# Redesigning a minibinder against a DUF1697 domain protein

## The two sequences and the site

The target was a DUF1697 domain-containing protein from Archaeoglobales, and the sequence shown may be only one domain of it.

Target sequence: MEGEEWKLGVAFIKGINMYSARRITKQEMLEILKEIEDENLQILCLFKADNVIFRKKNMHYAEVAVRIERVLGKRFGDVCVTARSFRTLEGILRCLRLEMK

Starting binder, a minibinder of 80 residues: QLYFDFKNFSKEVYLGLAAIILNALGFWGEDGDKPNLEAIKGYSPELLRLLIEYVDAIENGDEKKAQKLFKKLIKLVEAQ

Predicted structure:
Amino acid sequence: MEGEEWKLGVAFIKGINMYSARRITKQEMLEILKEIEDENLQILCLFKADNVIFRKKNMHYAEVAVRIERVLGKRFGDVCVTARSFRTLEGILRCLRLEMK
Amino acid sequence: QLYFDFKNFSKEVYLGLAAIILNALGFWGEDGDKPNLEAIKGYSPELLRLLIEYVDAIENGDEKKAQKLFKKLIKLVEAQ
């Protein structure tokens, strides 16, 4: 299992029902996300309330997305989270460089 | 509107911000394993060049350039 090293990722949160009377702040999101941190998962940074930069070990990226969905589901109901690895980011960047030749 | 919460320079955080920009532009494929080539071809060479310069600045450790380029990129993305 290649899970013992820290691997970087980004999670994108969709489906949060946000309108002017019921917004979630970055600080509120950080407090909620502290509940899912452990020895294998760390939240590094938020960009706005809906983009999460994290690192993980000994788990799949899909498990990170599920943890976020579960903890947010307690407050917001239907939430969809997509987690992406930095390996995929490298692939996109290679394609961009080829397009620029 | 825009939050940066950096205490110190971190390549991981700046690369994460690059991933966020790519997602906002629609460059991730639906399954996440492949780039969305159609979305990439729909953007100007100027934008694509700025993205490459941003990543290069991160890899070179040029924090001031990376911050400047990130601000430009975000303005362009929000103007879409």
């Amino acid at each position: 299992m290649e899970g013992e090293e820290w691997k970087l990722g980004v999670a994108f949160i969709k489906g949060i029902n946000m309108y002017s009377a019921r917004r979630i702040t970055k600080q509120e999101m950080l407090e909620i996300l502290k509940e899912i941190e452990d020895e294998n998962l760390q939240i590094l940074c938020l960009f706005k309330a809906d983009n999460v930069i994290f690192r993980k070990k000994n788990m799949h990226y899909a498990e990170v997305a599920v943890r976020i969905e579960r903890v947010l589901g307690k407050r917001f109901g239907d939430v969809c989270v997509t987690a992406r690895s930095f390996r995929t980011l490298e692939g996109i960047l290679r394609c961009l460089r080829l397009e620029m030749k | 509107q825009l939050y940066f919460d950096f205490k110190n320079f971190s390549k991981e955080v700046y690369l994460g911000l690059a991933a966020i920009i790519l997602n906002a532009l629609g460059f991730w494929g639906e399954d996440g394993d492949k780039p969305n080539l159609e979305a990439i071809k729909g953007y100007s060479p100027e934008l694509l060049r700025l993205l490459i310069e941003y990543v290069d600045a991160i890899e070179n450790g040029d924090e001031k350039k990376a911050q400047k380029l990130f601000k430009k990129l975000i303005k362009l993305v929000e103007a879409q």

Structures and outcomes alike were computed; no binding was measured.

The target's site combined a greasy sheet surface, including V10, F12, F47 and I53, with a helix carrying T88, L89, I92, L93, L96 and M100. Charged residues such as R84 and R97 sat among them.

In the starting pose, the binder's helix 1 lay across the sheet, with A19 against V10 and L89 and I20 against F47, N51 and I53. The loop after it placed W28 beside R84, T88, L89 and I92. Helices 2 and 3 covered the far end of the target helix, where binder D56 formed a salt bridge with target R97. Helix 4 added F70 and I74 against F47.

Each round below changed the parent sequence, meaning the best design up to that point.

## F to Y at position 4

The first mutation was F to Y at position 4, in the binder's N-terminal loop. Computed binding stayed level, so the parent sequence kept F4. The phenylalanine had no steady target contact, whereas the tyrosine lay against target C45. Both are aromatic and differ by one hydroxyl, which probably explains why so little changed.

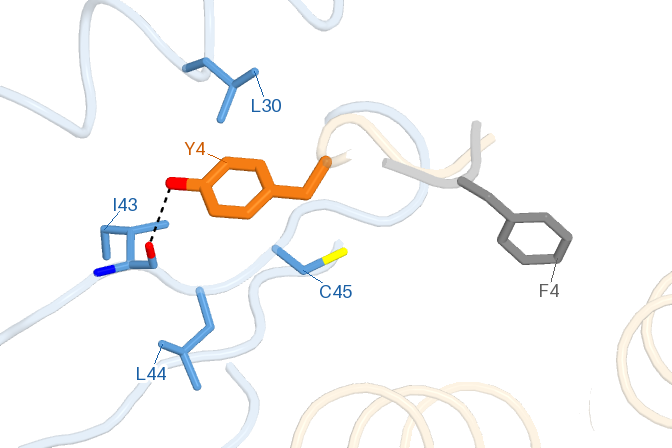
F to Y at position 4 near target L30, I43, L44 and C45, with the old side chain gray, the new one orange and the target's residues blue. The close-ups each come from a single predicted structure, whose polar contacts are dashed; a bond that most other predictions lack is treated as absent in the text.

## D to Q at position 5

Next door in the same loop, this round carried D to Q at position 5. By the model, the variant was neither more nor less likely to bind, and D5 stayed. The aspartate had touched nothing steadily, and the glutamine made only marginal contact with target K26, Q27 and C45. Losing a charge that had no partner was, we can infer, of little consequence.

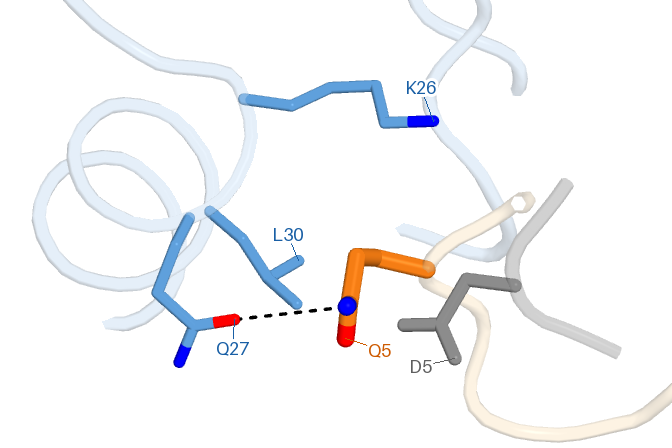
D to Q at position 5, with target K26, Q27 and L30.

## F to N at position 4, G to S at position 29 and P to V at position 35

Three loop mutations came together: F to N at position 4, G to S at position 29 and P to V at position 35. Their sum was no real change in computed binding, and none was kept. N4 had no steady contact, like F4 before it. S29 gained a backbone hydrogen bond to target R84, while V35 held on to I92 but lost C95. W28 also lost L89. Small gains and losses may have offset one another, but the round could not separate them.

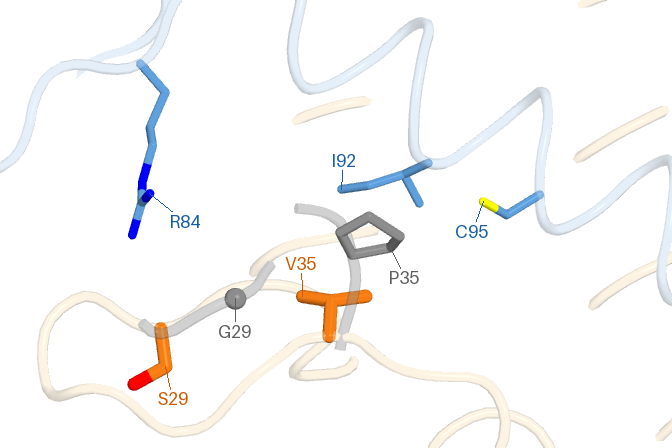
P to V at position 35 and G to S at position 29, with target R84, I92 and C95.

## W to F at position 28

W28 sat in the loop between helices 1 and 2, and here it became phenylalanine. Computed binding went up, and F28 entered the parent sequence. The tryptophan had rested on R84, T88, L89 and I92. The phenylalanine kept all of these but L89 and reached F12 as well. Nearby, the binder's D33 gained a hydrogen bond to T88, and G29 a backbone one to R84. A likely reading is that the smaller ring kept the aromatic contact while letting the loop settle closer to the target.

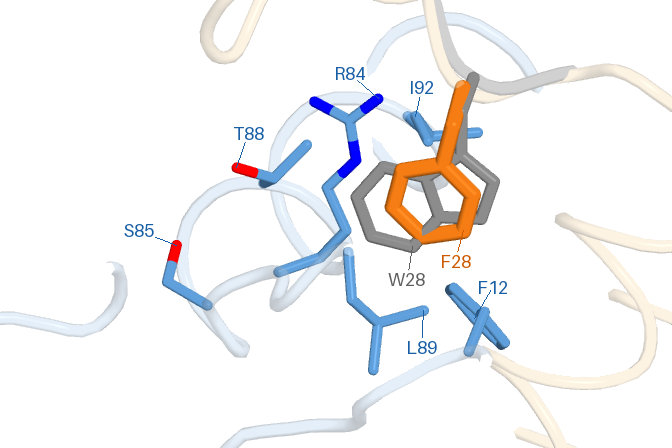
W to F at position 28, with target F12, R84, S85, T88, L89 and I92.

## P to V at position 35

With F28 in place, P to V at position 35 was tried alone, at the end of the same loop. The model saw no meaningful difference in binding, so P35 remained. Proline and valine both lay against target I92, though D33 lost its packing against T88. Two compact, nonpolar side chains probably serve this greasy spot about equally well.

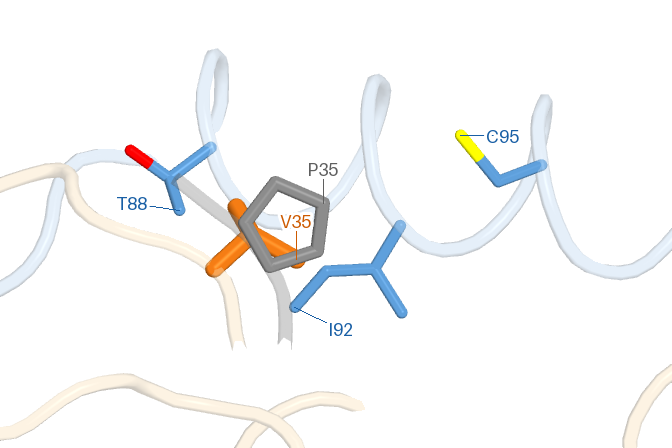
P to V at position 35, with target T88, I92 and C95.

## L to R at position 2

This mutation, L to R at position 2, put a positive charge near the binder's N-terminus. It made the design more likely to bind, by the model, and R2 was carried forward. In the parent, L2 had no steady contact. R2 lay against target L30, formed a salt bridge with E37 and made a side-chain hydrogen bond to the backbone of I43. Backbone hydrogen bonds also joined binder residues 2 and 4 to L46. The opposite charge on E37 is the simplest inferred reason that arginine suited this edge.

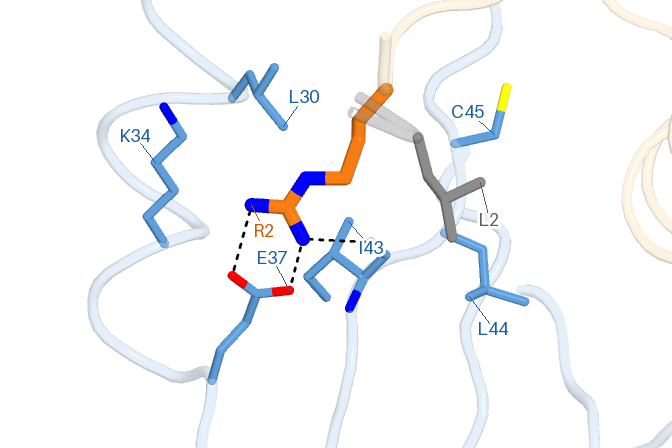
L to R at position 2, with target L30, K34, E37, I43, L44 and C45.

## G to F at position 16, D to S at position 33 and I to Y at position 52

Helix 1, the loop and helix 3 each changed here: G to F at position 16, D to S at position 33 and I to Y at position 52. Computed binding fell sharply, and the parent sequence stood. F16 pressed on V10, N51, I53 and F86, where glycine had made only slight contact. S33 lost aspartate's backbone hydrogen bond to T88, and Y52 lost L96. The backbone bonds from R2 and F4 to L46 went too. The bulk of F16 may have shifted the binder, but with three mutations at once the blame cannot be assigned.

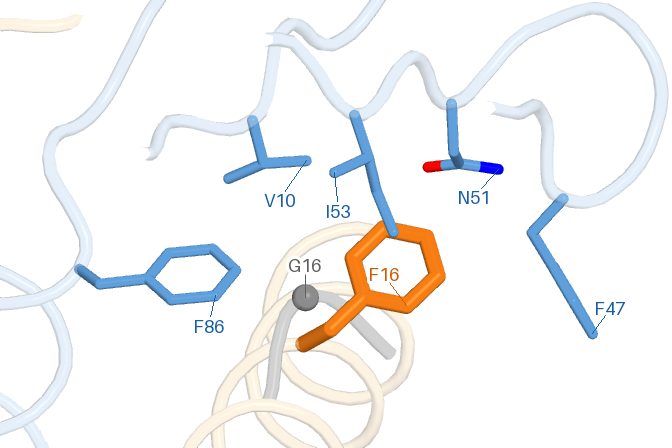
G to F at position 16, with target V10, F47, N51, I53 and F86.

## L to E at position 22

On helix 1, L22 became glutamate. The drop in computed binding was large, and L22 was retained. Leucine had sat against target L89 and I92; with glutamate, the model no longer gave a trustworthy placement, so no new contacts can be read. A negative charge facing two leucine-like side chains, with nothing noted to pair with it, is the probable cause.

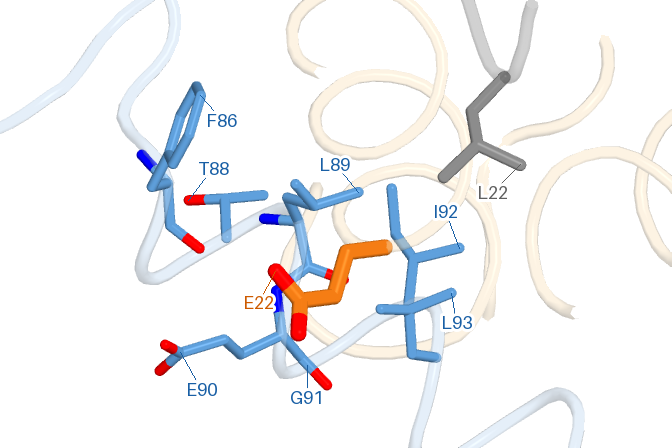
L to E at position 22, laid onto the earlier pose, with target F86, T88, L89, E90, G91, I92 and L93.

## I to V at position 52

Helix 3 next carried I to V at position 52. Predicted binding was essentially unchanged, and isoleucine stayed in the parent. Both side chains touched L96, R97 and M100. Valine is one carbon shorter but just as nonpolar, which presumably accounts for the tie.

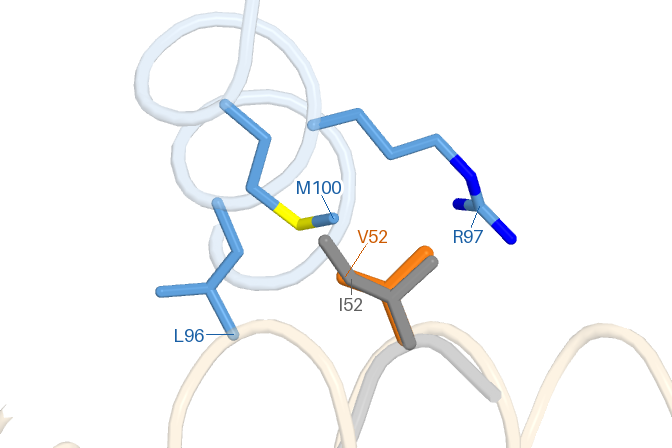
I to V at position 52, with target L96, R97 and M100.

## L to I at position 37

L37, on helix 2, was replaced by isoleucine. The model rated the two designs as equals, and the leucine was kept. Each side chain rested on target C95. The two are isomers, equal in size and greasiness, so a similar result is easy to rationalize.

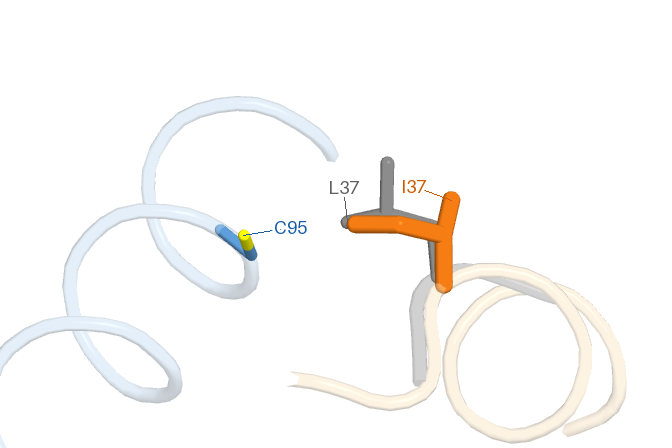
L to I at position 37, with target C95.

## I to V at position 40

Also on helix 2, this round carried I to V at position 40. Computed binding held steady, and I40 was not replaced. The isoleucine had lain against L96, while the shorter valine made only slight contact with L96 and E99. Binder L51 and I52 also lost contacts with L96, and the listed contacts do not explain why this cost nothing.

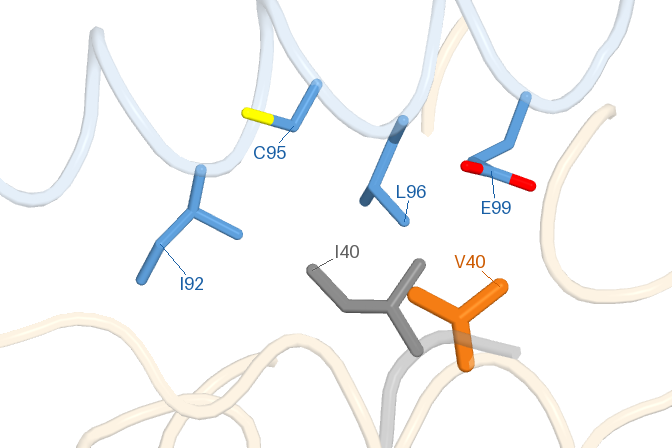
I to V at position 40, with target I92, C95, L96 and E99.

## Y to L at position 3

Beside R2 in the N-terminal loop, Y3 was changed to leucine. By the model, the new design was more likely to bind, and L3 joined F28 and R2 in the parent sequence. The tyrosine had touched only L30. Leucine contacted L30, L46, K26 and Q27. A fully nonpolar side chain probably suits L30 and L46 better than one ending in a hydroxyl.

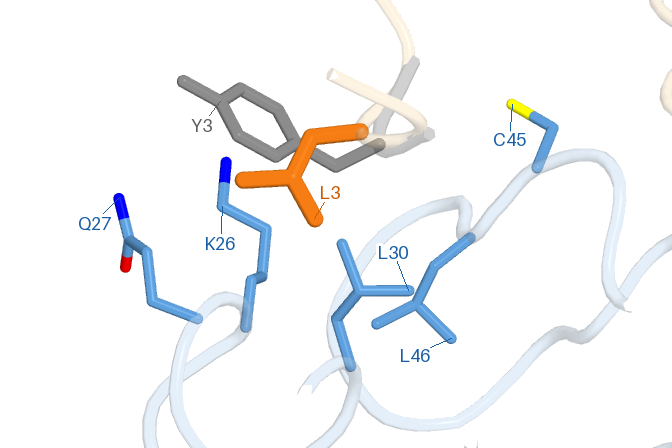
Y to L at position 3, with target K26, Q27, L30, C45 and L46.

## G to E at position 16

Position 16 on helix 1 came up again, this time alone, as G to E. Computed binding went down by a wide margin, and glycine remained. G16 had only brushed I53 and F86, and the model found no dependable pose for the glutamate variant. A larger, charged side chain was probably unwelcome so close to those hydrophobic residues.

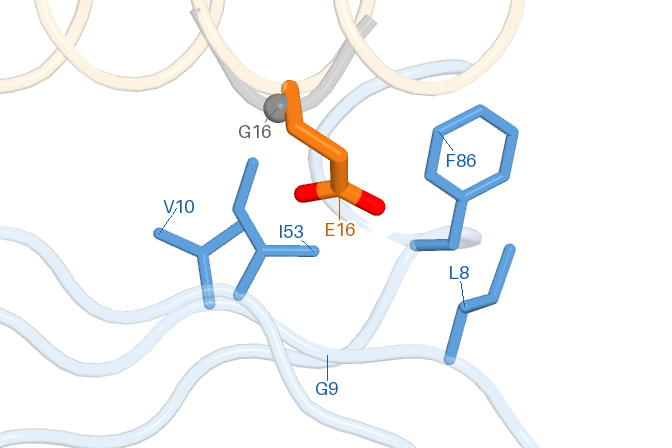
G to E at position 16, with target L8, G9, V10, I53 and F86.

## R to L at position 2

This mutation returned position 2 to its original residue, R to L, now with L3 beside it. The result was less likely to bind, by the model, and R2 was kept. Arginine had the salt bridge with E37, the hydrogen bond to the backbone of I43 and contacts with L30, K34 and L44. Leucine made only faint contact with L30 and L46. An uncharged side chain cannot pair with E37, which probably outweighed any relief from arginine's like charge near K34.

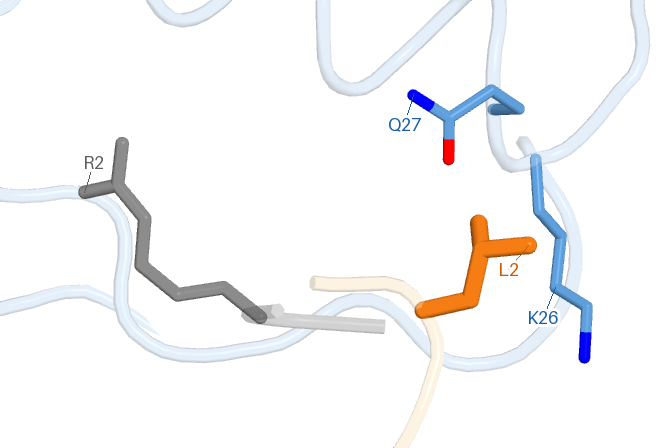
R to L at position 2, the old binder laid onto the new pose, with target K26 and Q27.

## I to E at position 52

Back on helix 3, I52 became glutamate. Computed binding went down, though less steeply than with the glutamates on helix 1, and I52 stayed. The new side chain formed a salt bridge with target R97 and touched M100, but it lost L96. The likely inference is that a charge cost more beside these nonpolar neighbors than the pairing with R97 returned.

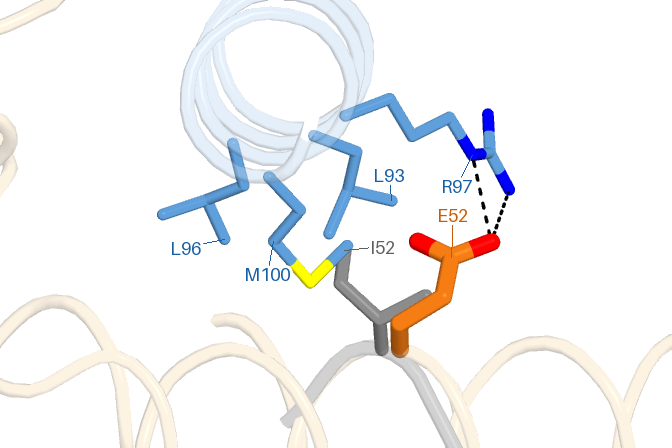
I to E at position 52, with target L93, L96, R97 and M100.

## A to Y at position 19, I to N at position 20 and P to Q at position 35

Two neighbors on helix 1 and one loop residue changed together: A to Y at position 19, I to N at position 20 and P to Q at position 35. The variant was much less likely to bind, by the model, and all three were dropped. Y19 kept V10 and L89 and added F86. N20 held F47 and N51 but lost F12, and Q35 lost both T88 and I92. Polar groups in nonpolar surroundings may have hurt, but the three effects could not be told apart.

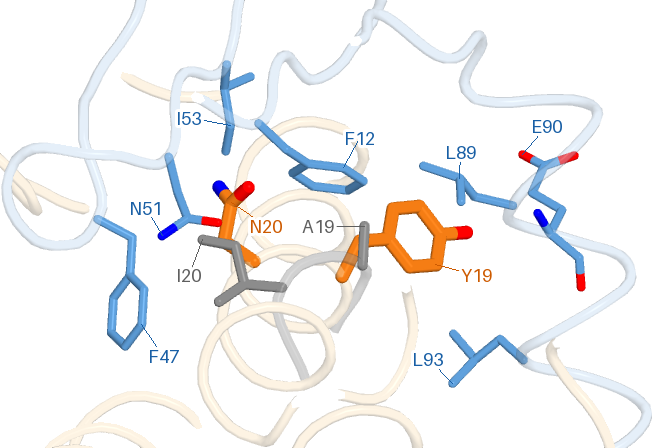
A to Y at position 19 and I to N at position 20, with target F12, F47, N51, I53, L89, E90 and L93.

## R to F at position 2, K to R at position 34 and R to E at position 49

This round combined R to F at position 2, K to R at position 34 and R to E at position 49. A large fall in computed binding followed, and the parent sequence was unchanged. F2 had no steady contact, so the salt bridge with E37 was gone. R34 touched nothing steadily either, where K34 had made slight contact, and E49 still lay against M100. The loss at position 2 agrees with the R to L result, but the share owed to each mutation is unknown.

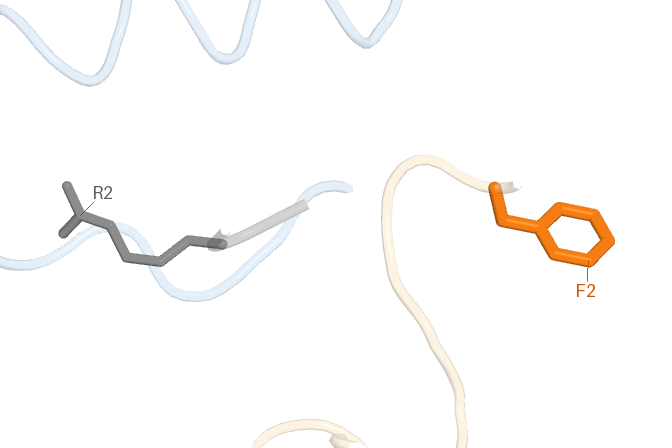
R to F at position 2, the old binder laid onto the new pose, with no target residue close enough to be drawn.

## G to P at position 32

In the loop following helix 1, G32 became proline. The model predicted weaker binding, and the glycine was retained. G32 had made a backbone hydrogen bond to target R84; P32 made only slight contact with A83, R84 and T88. D33 beside it lost its hydrogen bonds to S85, although D31 gained a backbone one to R84. Proline's rigid backbone probably disturbed this stretch of loop.

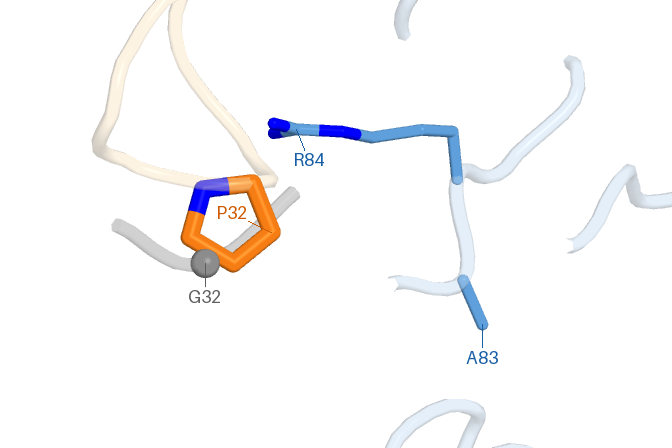
G to P at position 32, with target A83 and R84.

## G to A at position 29, P to S at position 45 and I to L at position 52

Three modest mutations arrived together: G to A at position 29, in the loop, and P to S at position 45 and I to L at position 52, both on helix 3. Computed binding went up, and all three were adopted. A29 kept the backbone hydrogen bond to R84, and S45 had the same slight contact with M100 as proline. L52 held L96 and R97 and added M100, while F28 regained L89. Extra nonpolar contact at position 52 is a plausible contributor, not an isolated one.

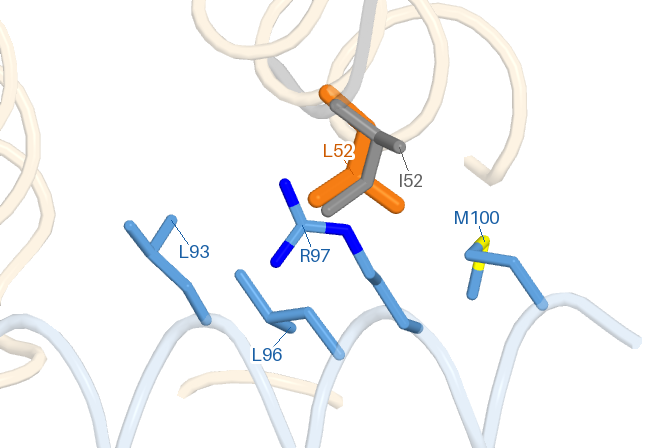
I to L at position 52, with target L93, L96, R97 and M100.

## The best design

This last design was the best of the run. It differed from the start by R2, L3, F28, A29, S45 and L52, and its computed binding was far higher.

Final binder: QRLFDFKNFSKEVYLGLAAIILNALGFFAEDGDKPNLEAIKGYSSELLRLLLEYVDAIENGDEKKAQKLFKKLIKLVEAQ

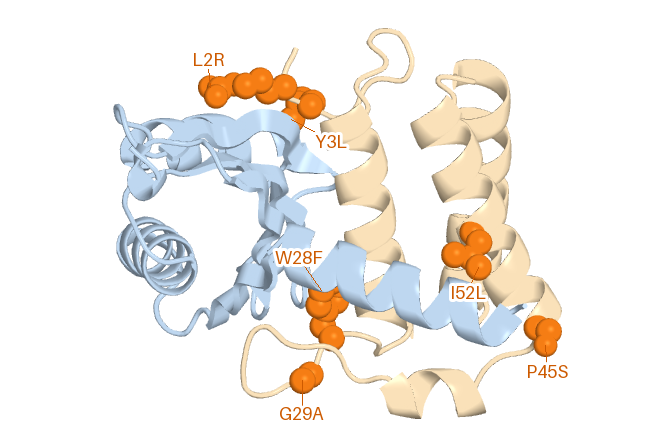
The whole final complex, with the target pale blue, the binder pale orange and the side chains that differ from the start shown as orange spheres.

## What this target wants from a binder

The predictions favor an N-terminal loop that pairs charge with grease. Position 2 wants arginine, able to reach target E37 and the backbone of I43; leucine was worse there, and phenylalanine failed in a combination. Position 3 favors leucine against L30 and L46. Positions 4 and 5 seemed tolerant of the single changes tried.

On helix 1, they favor leucine at 22, facing L89 and I92, and glycine at 16, close to I53 and F86. Glutamate was costly at both. Phenylalanine at 16 and the changes at 19 and 20 appeared only in poor combinations, so those warnings are weaker.

In the loop that follows, phenylalanine at 28 was preferred to tryptophan, and glycine at 32 to proline. D33 hydrogen-bonded to S85 and T88 in the final pose, which argues for keeping it, though it was changed only alongside other mutations. Position 35 accepted valine in place of proline.

Over the far end of the target helix, positions 37, 40 and 52 want aliphatic side chains, and swaps among similar ones mattered little. Leucine at 52 came with a gain shared by two other mutations. Glutamate there was worse despite its salt bridge with R97. D56 and E59 already paired with R97 in the final pose, though neither was ever varied.

Above all, the predictions advise against placing charge on the greasy center of the site, and in favor of using it at the edge, where a target residue of opposite charge is waiting.